Mutating a minibinder against a HigA family antidote protein

The target is a bacterial addiction module antidote protein of the HigA family, or possibly one domain of it: MKEIRISTHPGVILKEEFIVPLGITQAQLSKDLDVGIKTLSELYNEKRGITPLMALKLSEYFGTTPQFWLNLQNAYDLYKTYQKEKEALSKIAHKVA

The starting design is an 84-residue minibinder: SPTPNDFFLSISGGRLARALPKELVKKRIKVLDIVGSGKESFSEEEIEFIREFVKEARKYLREKGLDKEFPDEDFDQFLELVEQ

Computed backbone of the complex, before any changes:
């Protein structure tokens, strides 16, 4: 079974690894991405995930692939879901070893 | 064993990006994109880009007296994972 690691929310990655180090303000990002300030605030505060549209916008803006953002979202979702469902998942028999 | 992406994010936690000059932050973004792609192995070009980034980052961090905070061992382990 693949290891399920603690995964940082992609909004926190965006803020701490991209926005803050590059000196981009939230107001500037809102204008440049055509995204509401509330949406960005919710993303930074882990209250909203990265959608495919947001991943595409971020990839154009920062020069990444959209997959970079979607992979971060998937890792976070897997981590959260595993923490919530760990006991139930442990009861599922392995059909394929 | 951790993926290169998980390991790289764990040793930095944003602290490395904040310590680096903007030109190296831009290169670091490309490194994050390469290692976060979901691939199990990387092309020679991708590995060379990562090696050059690490070389530049180490040089800068040493010049700023930050090499104890960002030890060579972490960068060495990252490169080992990338080159597997």

The site is mostly helical. The target offers nonpolar side chains, including Phe18, Val20, Pro21, Leu22 and Phe68, alongside acidic Glu16 and Glu17 and polar Thr64, Thr65 and Asn71. The binder meets them mainly with its third helix, helped by the first two helices and nearby loops. All structures and binding effects described here are computed, not measured.

Step 1 is Arg18→Trp in the binder's second helix, where arginine forms a salt bridge with target Glu16. The mutation compromises predicted affinity. The complex cannot be modelled reliably, but a bulky, rigid ring may be a poor substitute for a flexible, charged chain.

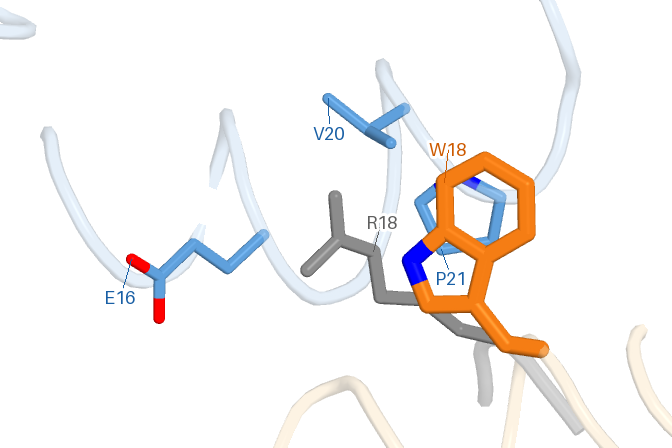
Arg18→Trp near target Glu16, Val20 and Pro21, with the old side chain gray, the new one orange and target residues blue. Only one of the repeated predictions is pictured each time, with dashes for its possible hydrogen bonds; only those that persist from model to model count as bonds in the text.

Step 2, Ile29→Lys, changes a third-helix residue that rests against target Phe18. Carrying it, the modelled complex appears far less stable than the working design. No trustworthy binding geometry emerges, plausibly because a charge is costly to bury in this nonpolar contact.

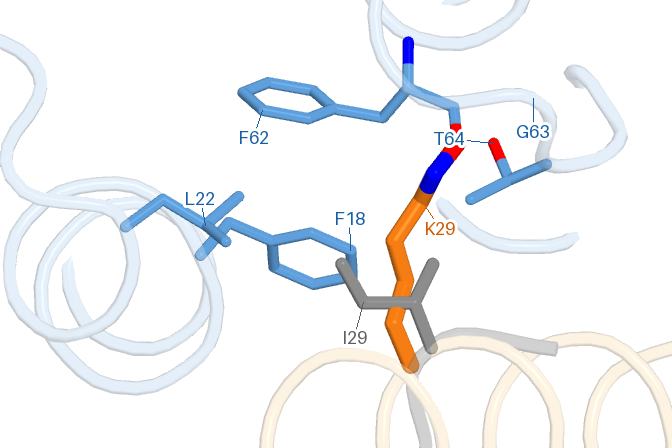
Ile29→Lys with target Phe18, Leu22, Phe62 and Thr64.

Step 3 combines Leu9→Gln and Asp33→Tyr. Leu9, in the first helix, grazes target Ile13 and Glu17. Asp33, in the third, packs against target Thr64 and Thr65 and hydrogen-bonds to the latter's backbone and side chain. The predicted consequence is greatly weakened binding. The binder's placement becomes uncertain, and this step alone cannot divide the blame.

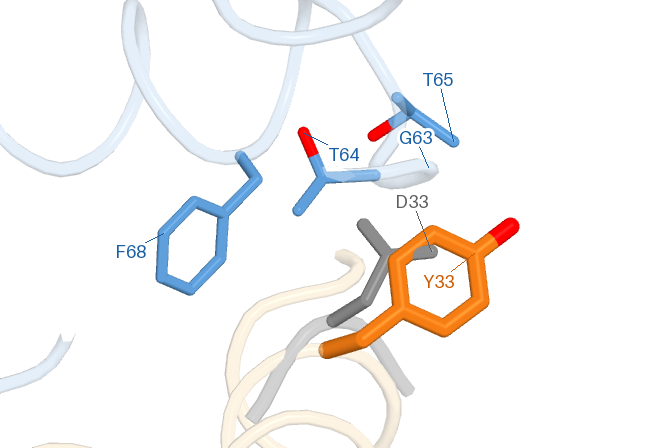
Asp33→Tyr with target Thr64, Thr65 and Phe68.

Step 4, Arg28→Tyr, replaces a third-helix residue that forms a salt bridge with target Glu17. It appears to impair binding in the model. Tyrosine hydrogen-bonds to Glu17, which binder Leu9 and Ser12 also engage, but contacts with target Pro21, Leu22 and Asn71 are lost. Accommodating the ring may shift the helix.

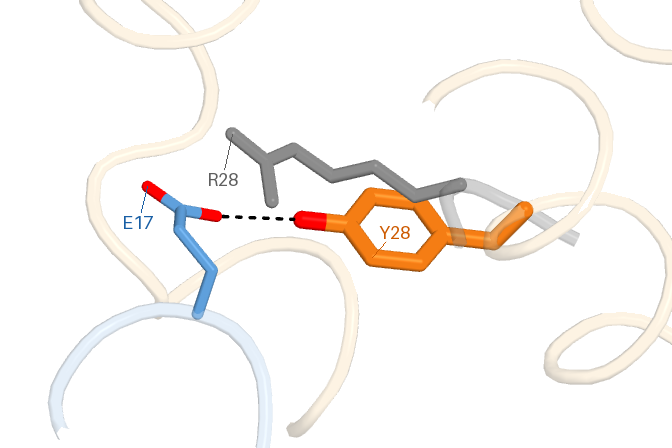
Arg28→Tyr with target Glu17.

Step 5 is Lys22→Ala, at a third-helix position lying against target Leu22. The mutation lowers predicted affinity. Alanine makes no lasting contact, and binder Val25 parts from target Pro21. Lysine's long hydrocarbon stem probably supplies packing that a methyl group cannot.

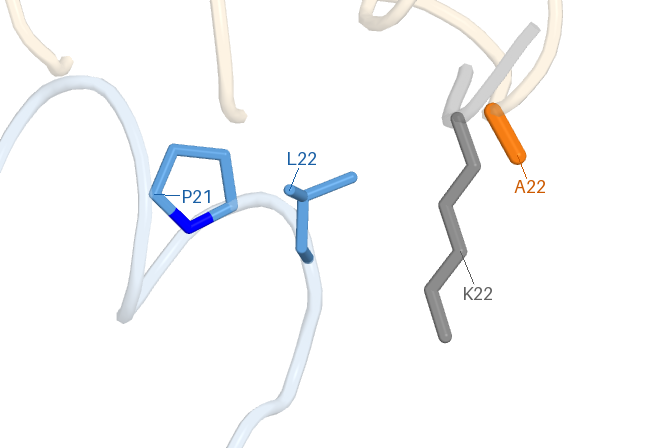
Lys22→Ala with target Pro21 and Leu22.

Step 6, Arg18→Val, returns to the binder's salt bridge with target Glu16. With valine, the modelled complex appears less stable than the working design. The new residue touches target Pro21, but binder Lys22 and Val25 lose packing. Valine is short and branches next to the backbone, which may suit this helical position poorly.

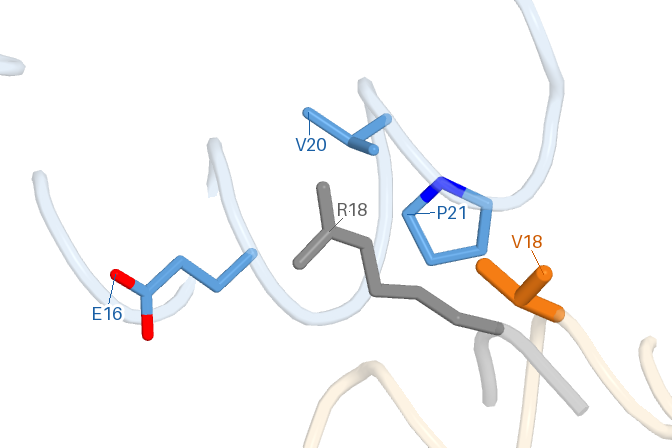
Arg18→Val with target Glu16, Val20 and Pro21.

Step 7 makes Asp33→Tyr alone, at the contact with target Thr64 and Thr65. The computed consequence is much weaker binding. Again there is no dependable arrangement of the complex, so this mutation is damaging even without Leu9→Gln. A large ring probably cannot reproduce aspartate's close hydrogen bonds.

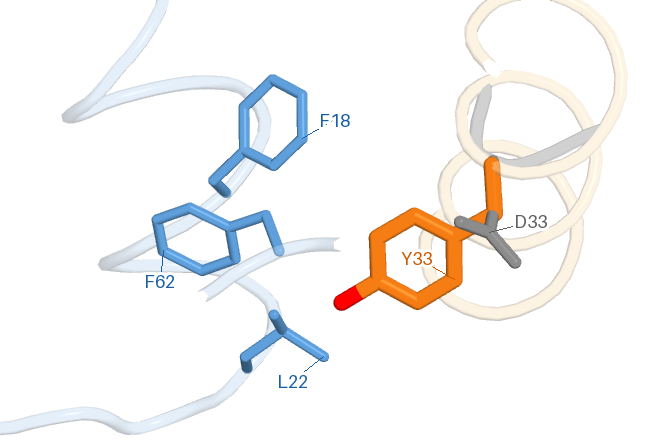
Asp33→Tyr with target Phe18, Leu22 and Phe62, the old binder overlaid on the new pose.

Step 8 pairs Asn5→Leu with Arg18→Met. Asn5, in the first helix, only brushes target Leu72, while Arg18 has its salt bridge to target Glu16. Together the mutations are predicted to improve binding, and both enter the working design. Leu5 stays marginal, whereas Met18 packs against target Val20. Binder Leu9 and Arg28 gain contacts with target Glu17, while binder Asp6, Gly14 and Lys22 lose contacts. A flexible nonpolar chain may suit position 18 better than tryptophan or valine, though neither mutation can be credited alone.

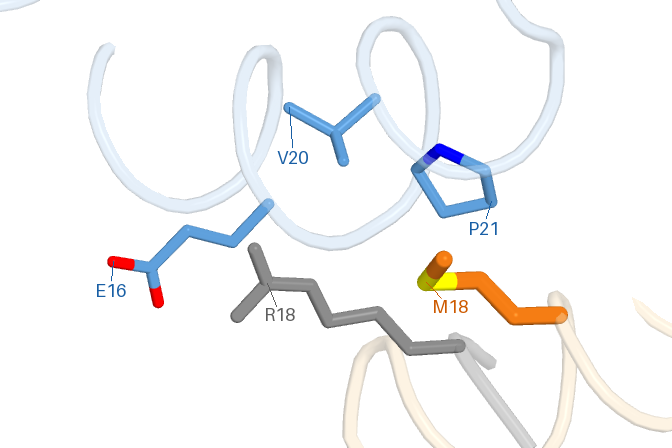
Arg18→Met with target Glu16, Val20 and Pro21.

Step 9 is Gly14→Lys, at a loop position that now only skims target Glu16 and Glu17. The mutation leaves predicted affinity about the same and is not kept. Lysine forms a salt bridge with Glu16, and binder Asp6 regains one with target Arg5. Such pairs often add little, perhaps because water already stabilizes the separate charges.

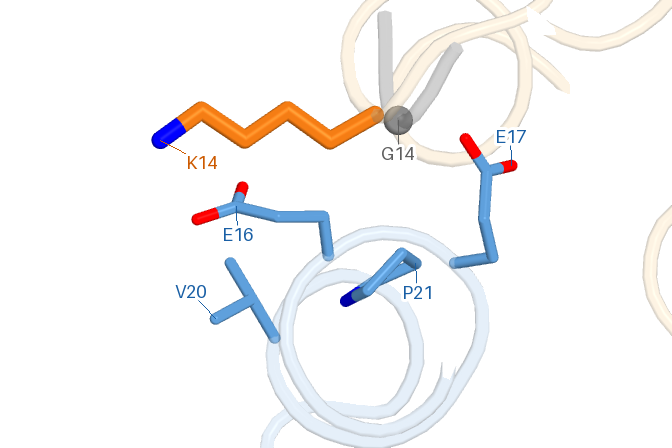
Gly14→Lys with target Glu16, Glu17, Val20 and Pro21.

Step 10, Asp33→Glu, lengthens the side chain that meets target Thr64 and Thr65. The modelled complex appears less stable than the working design. Glutamate reaches target Phe68 and still bonds to the Thr65 side chain, but loses the bond to its backbone. Binder Gly36 also lets go of target Asn71, suggesting that the extra length displaces the end of the helix.

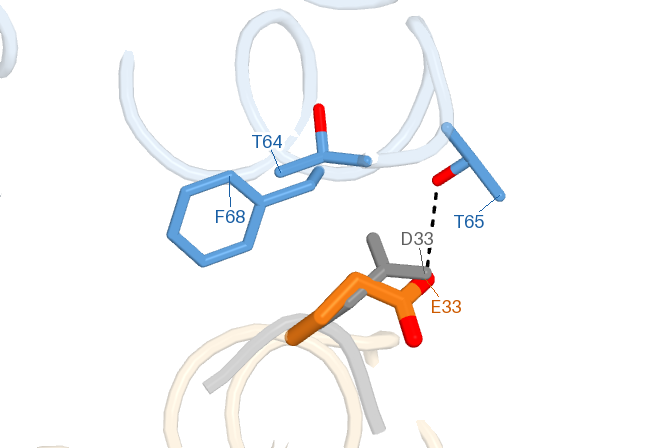
Asp33→Glu with target Thr64, Thr65 and Phe68.

Step 11 is Arg28→Met, replacing an arginine that has both a salt bridge to target Glu17 and a hydrogen bond to its backbone. The predicted consequence is stronger binding, and the mutation joins the working design. Methionine hardly reaches Glu17, but binder Gly14 recovers its backbone hydrogen bond to that residue. Binder Lys22 now packs against target Leu22 and bonds to its backbone. The benefit seems indirect, with methionine letting other residues settle.

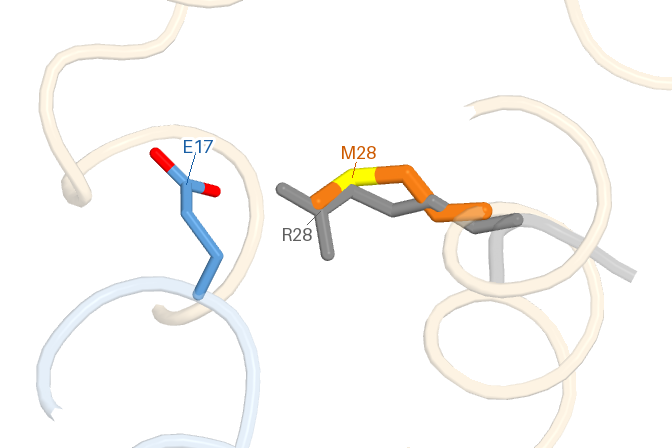
Arg28→Met with target Glu17.

Step 12 repeats Asp33→Glu in this new background, where aspartate still holds target Thr64 and Thr65. It appears to impair modelled binding severely. Glutamate keeps the Thr65 hydrogen bonds this time, yet binder Lys22 and Val25 lose their packing with target Leu22, and binder Gly36 loses its bond to target Asn71. The longer chain apparently fits only at the expense of other contacts along the helix.

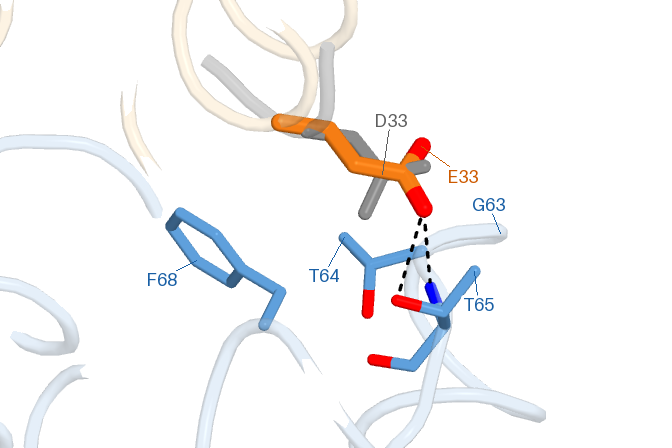
Asp33→Glu with target Gly63, Thr64, Thr65 and Phe68.

Step 13 is Ser12→Tyr, where the first-helix serine hydrogen-bonds to target Glu17. The mutation spares predicted affinity, with no clear gain, and is not carried forward. Tyrosine finds no persistent partner, while binder Asp6 pairs with target Arg5. Either the serine's bond is dispensable or the salt bridge may offset its loss.

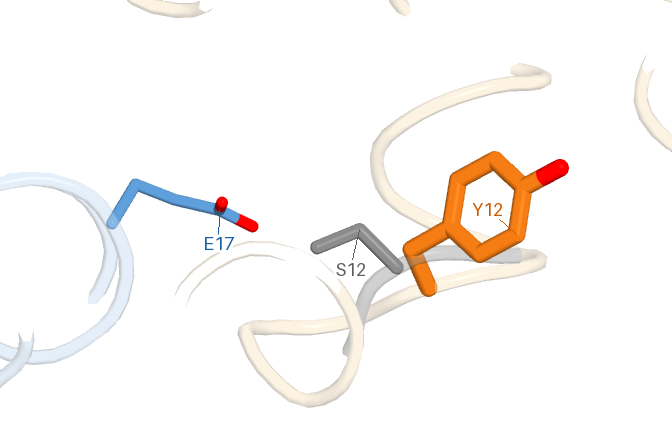
Ser12→Tyr with target Glu17.

Step 14 revisits Lys22→Ala, now that the lysine both packs against target Leu22 and bonds to its backbone. Carrying alanine, the modelled complex appears less stable than the working design. Those contacts vanish, as does binder Val25's packing against Leu22, which again suggests that this position needs reach.

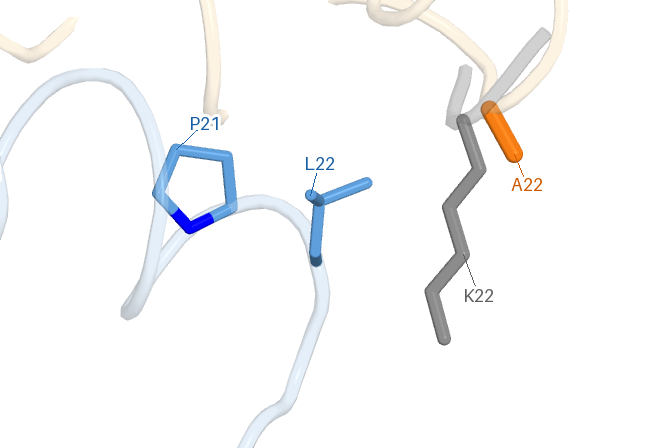
Lys22→Ala with target Pro21 and Leu22.

Step 15 combines Leu9→Ile and Met28→Leu. Leu9 sits against target Ile13 and Glu17, and Met28 lightly contacts the same glutamate. The computed consequence is greatly weakened binding. Ile9 retains only Ile13, Leu28 has no regular contact, and binder Lys22 loses its hold on target Leu22. Both swaps stay nonpolar, so shape is the likely problem, though either or both could be responsible.

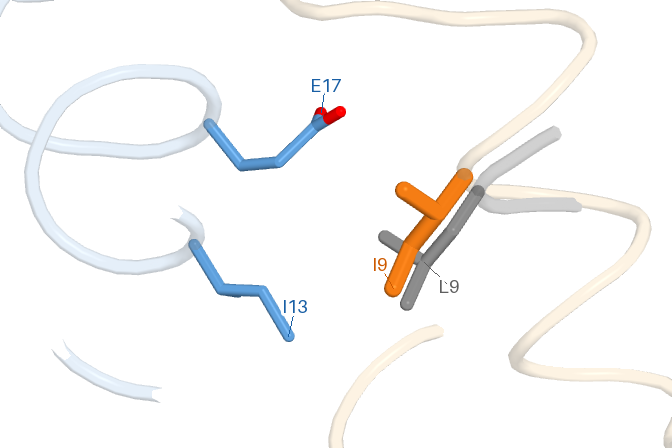
Leu9→Ile with target Ile13 and Glu17.

Step 16, Phe8→Leu, alters a first-helix residue with no sustained contact to the target. It is predicted to improve binding and becomes part of the working design. Leucine makes no sustained contact either, so the interface does not explain the gain. Better packing within the binder is one possibility.

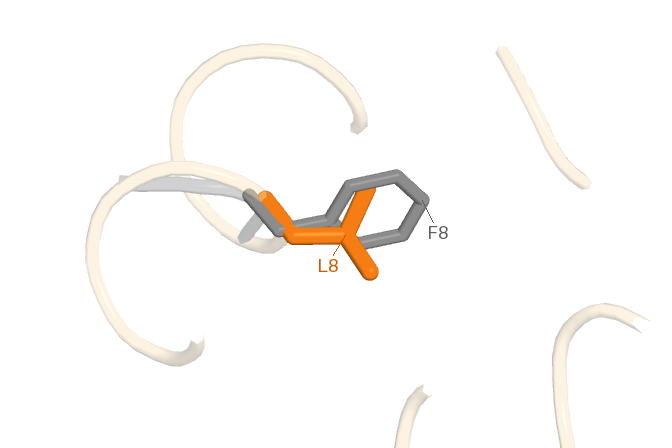
Phe8→Leu, with no target residue near enough to draw.

Step 17 is Gly14→Met, in the loop whose backbone hydrogen-bonds to target Glu17. The mutation sharply compromises predicted affinity. Methionine keeps that bond and adds packing with target Glu16 and Val20, so the contacts leave the loss unexplained. Since lysine is tolerated here in an earlier background, a strict need for glycine is not established.

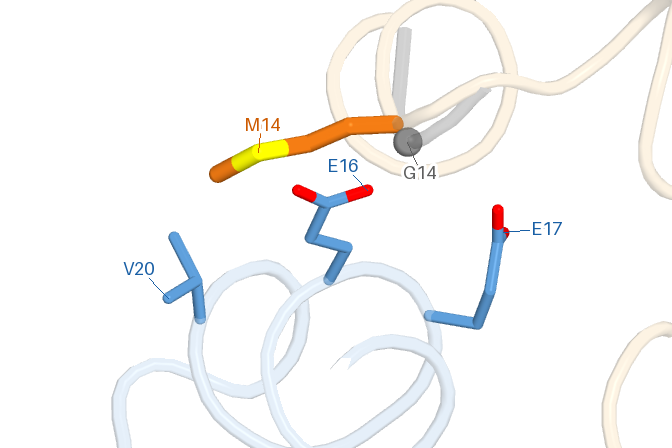
Gly14→Met with target Glu16, Glu17 and Val20.

Step 18, Ser12→Lys, replaces the serine that bonds to target Glu17. It appears to impair binding in the model. Despite its complementary charge, lysine finds no stable partner, and binder Gly14 also loses its bond to Glu17. That added loss, absent with tyrosine, may explain the difference.

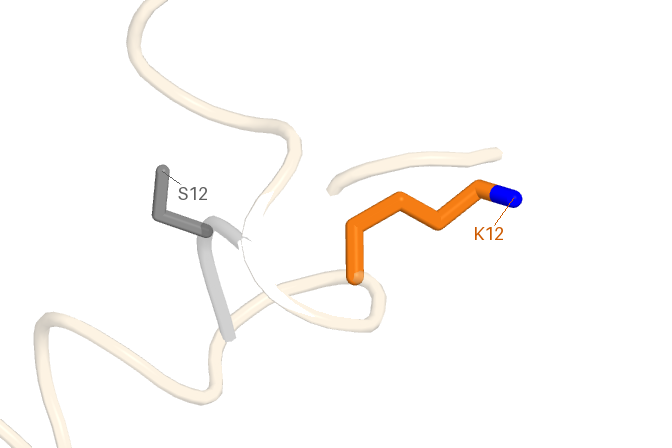
Ser12→Lys with the old binder overlaid on the new pose and no target residue near enough to draw.

The best design comes from step 16 and carries Asn5→Leu, Phe8→Leu, Arg18→Met and Arg28→Met. It is predicted to bind far better than the start, with a confidently modelled interface.

Its sequence is: SPTPLDFLLSISGGRLAMALPKELVKKMIKVLDIVGSGKESFSEEEIEFIREFVKEARKYLREKGLDKEFPDEDFDQFLELVEQ

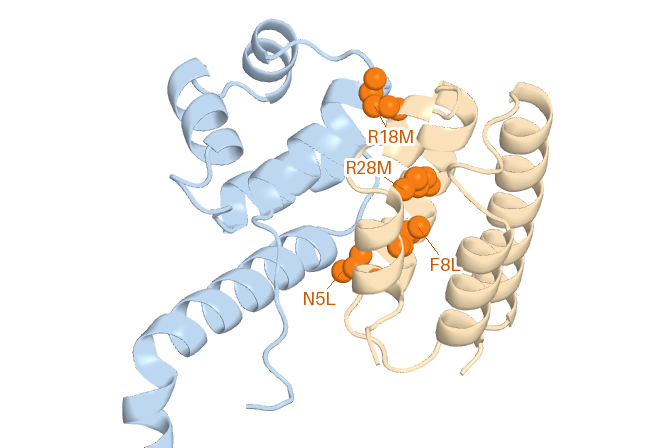
The whole final complex, with the target pale blue, the binder pale orange and side chains changed from the start as orange spheres.

Against this target, the predictions favor a binder whose third helix stays seated along its length. That means a long Lys22 against target Leu22, and nonpolar Val25, Ile29 and Leu32 over target Pro21, Leu22, Phe18 and Phe68. It also means a short, hydrogen-bonding Asp33 at target Thr65, with the backbone of binder Gly36 and Ser37 meeting target Asn71.

Beside that helix, the favored design places Leu9 against target Ile13 and Glu17, small Ser12 and Gly14 at Glu17, and Ala17 on target Pro21. Flexible methionine is preferred to arginine at binder position 28, and possibly at 18, where it covers target Val20 and Pro21 but is tested only alongside Leu5. Leucine is preferred to phenylalanine at position 8, away from the interface.

The predictions argue against enlarging binder Asp33, putting lysine at 29 or 12, trimming Lys22 to alanine, or using tryptophan or valine at 18, tyrosine at 28, methionine at 14, or Ile9 together with Leu28. An added salt bridge or packing contact does not by itself promise better predicted binding, especially when contacts elsewhere give way.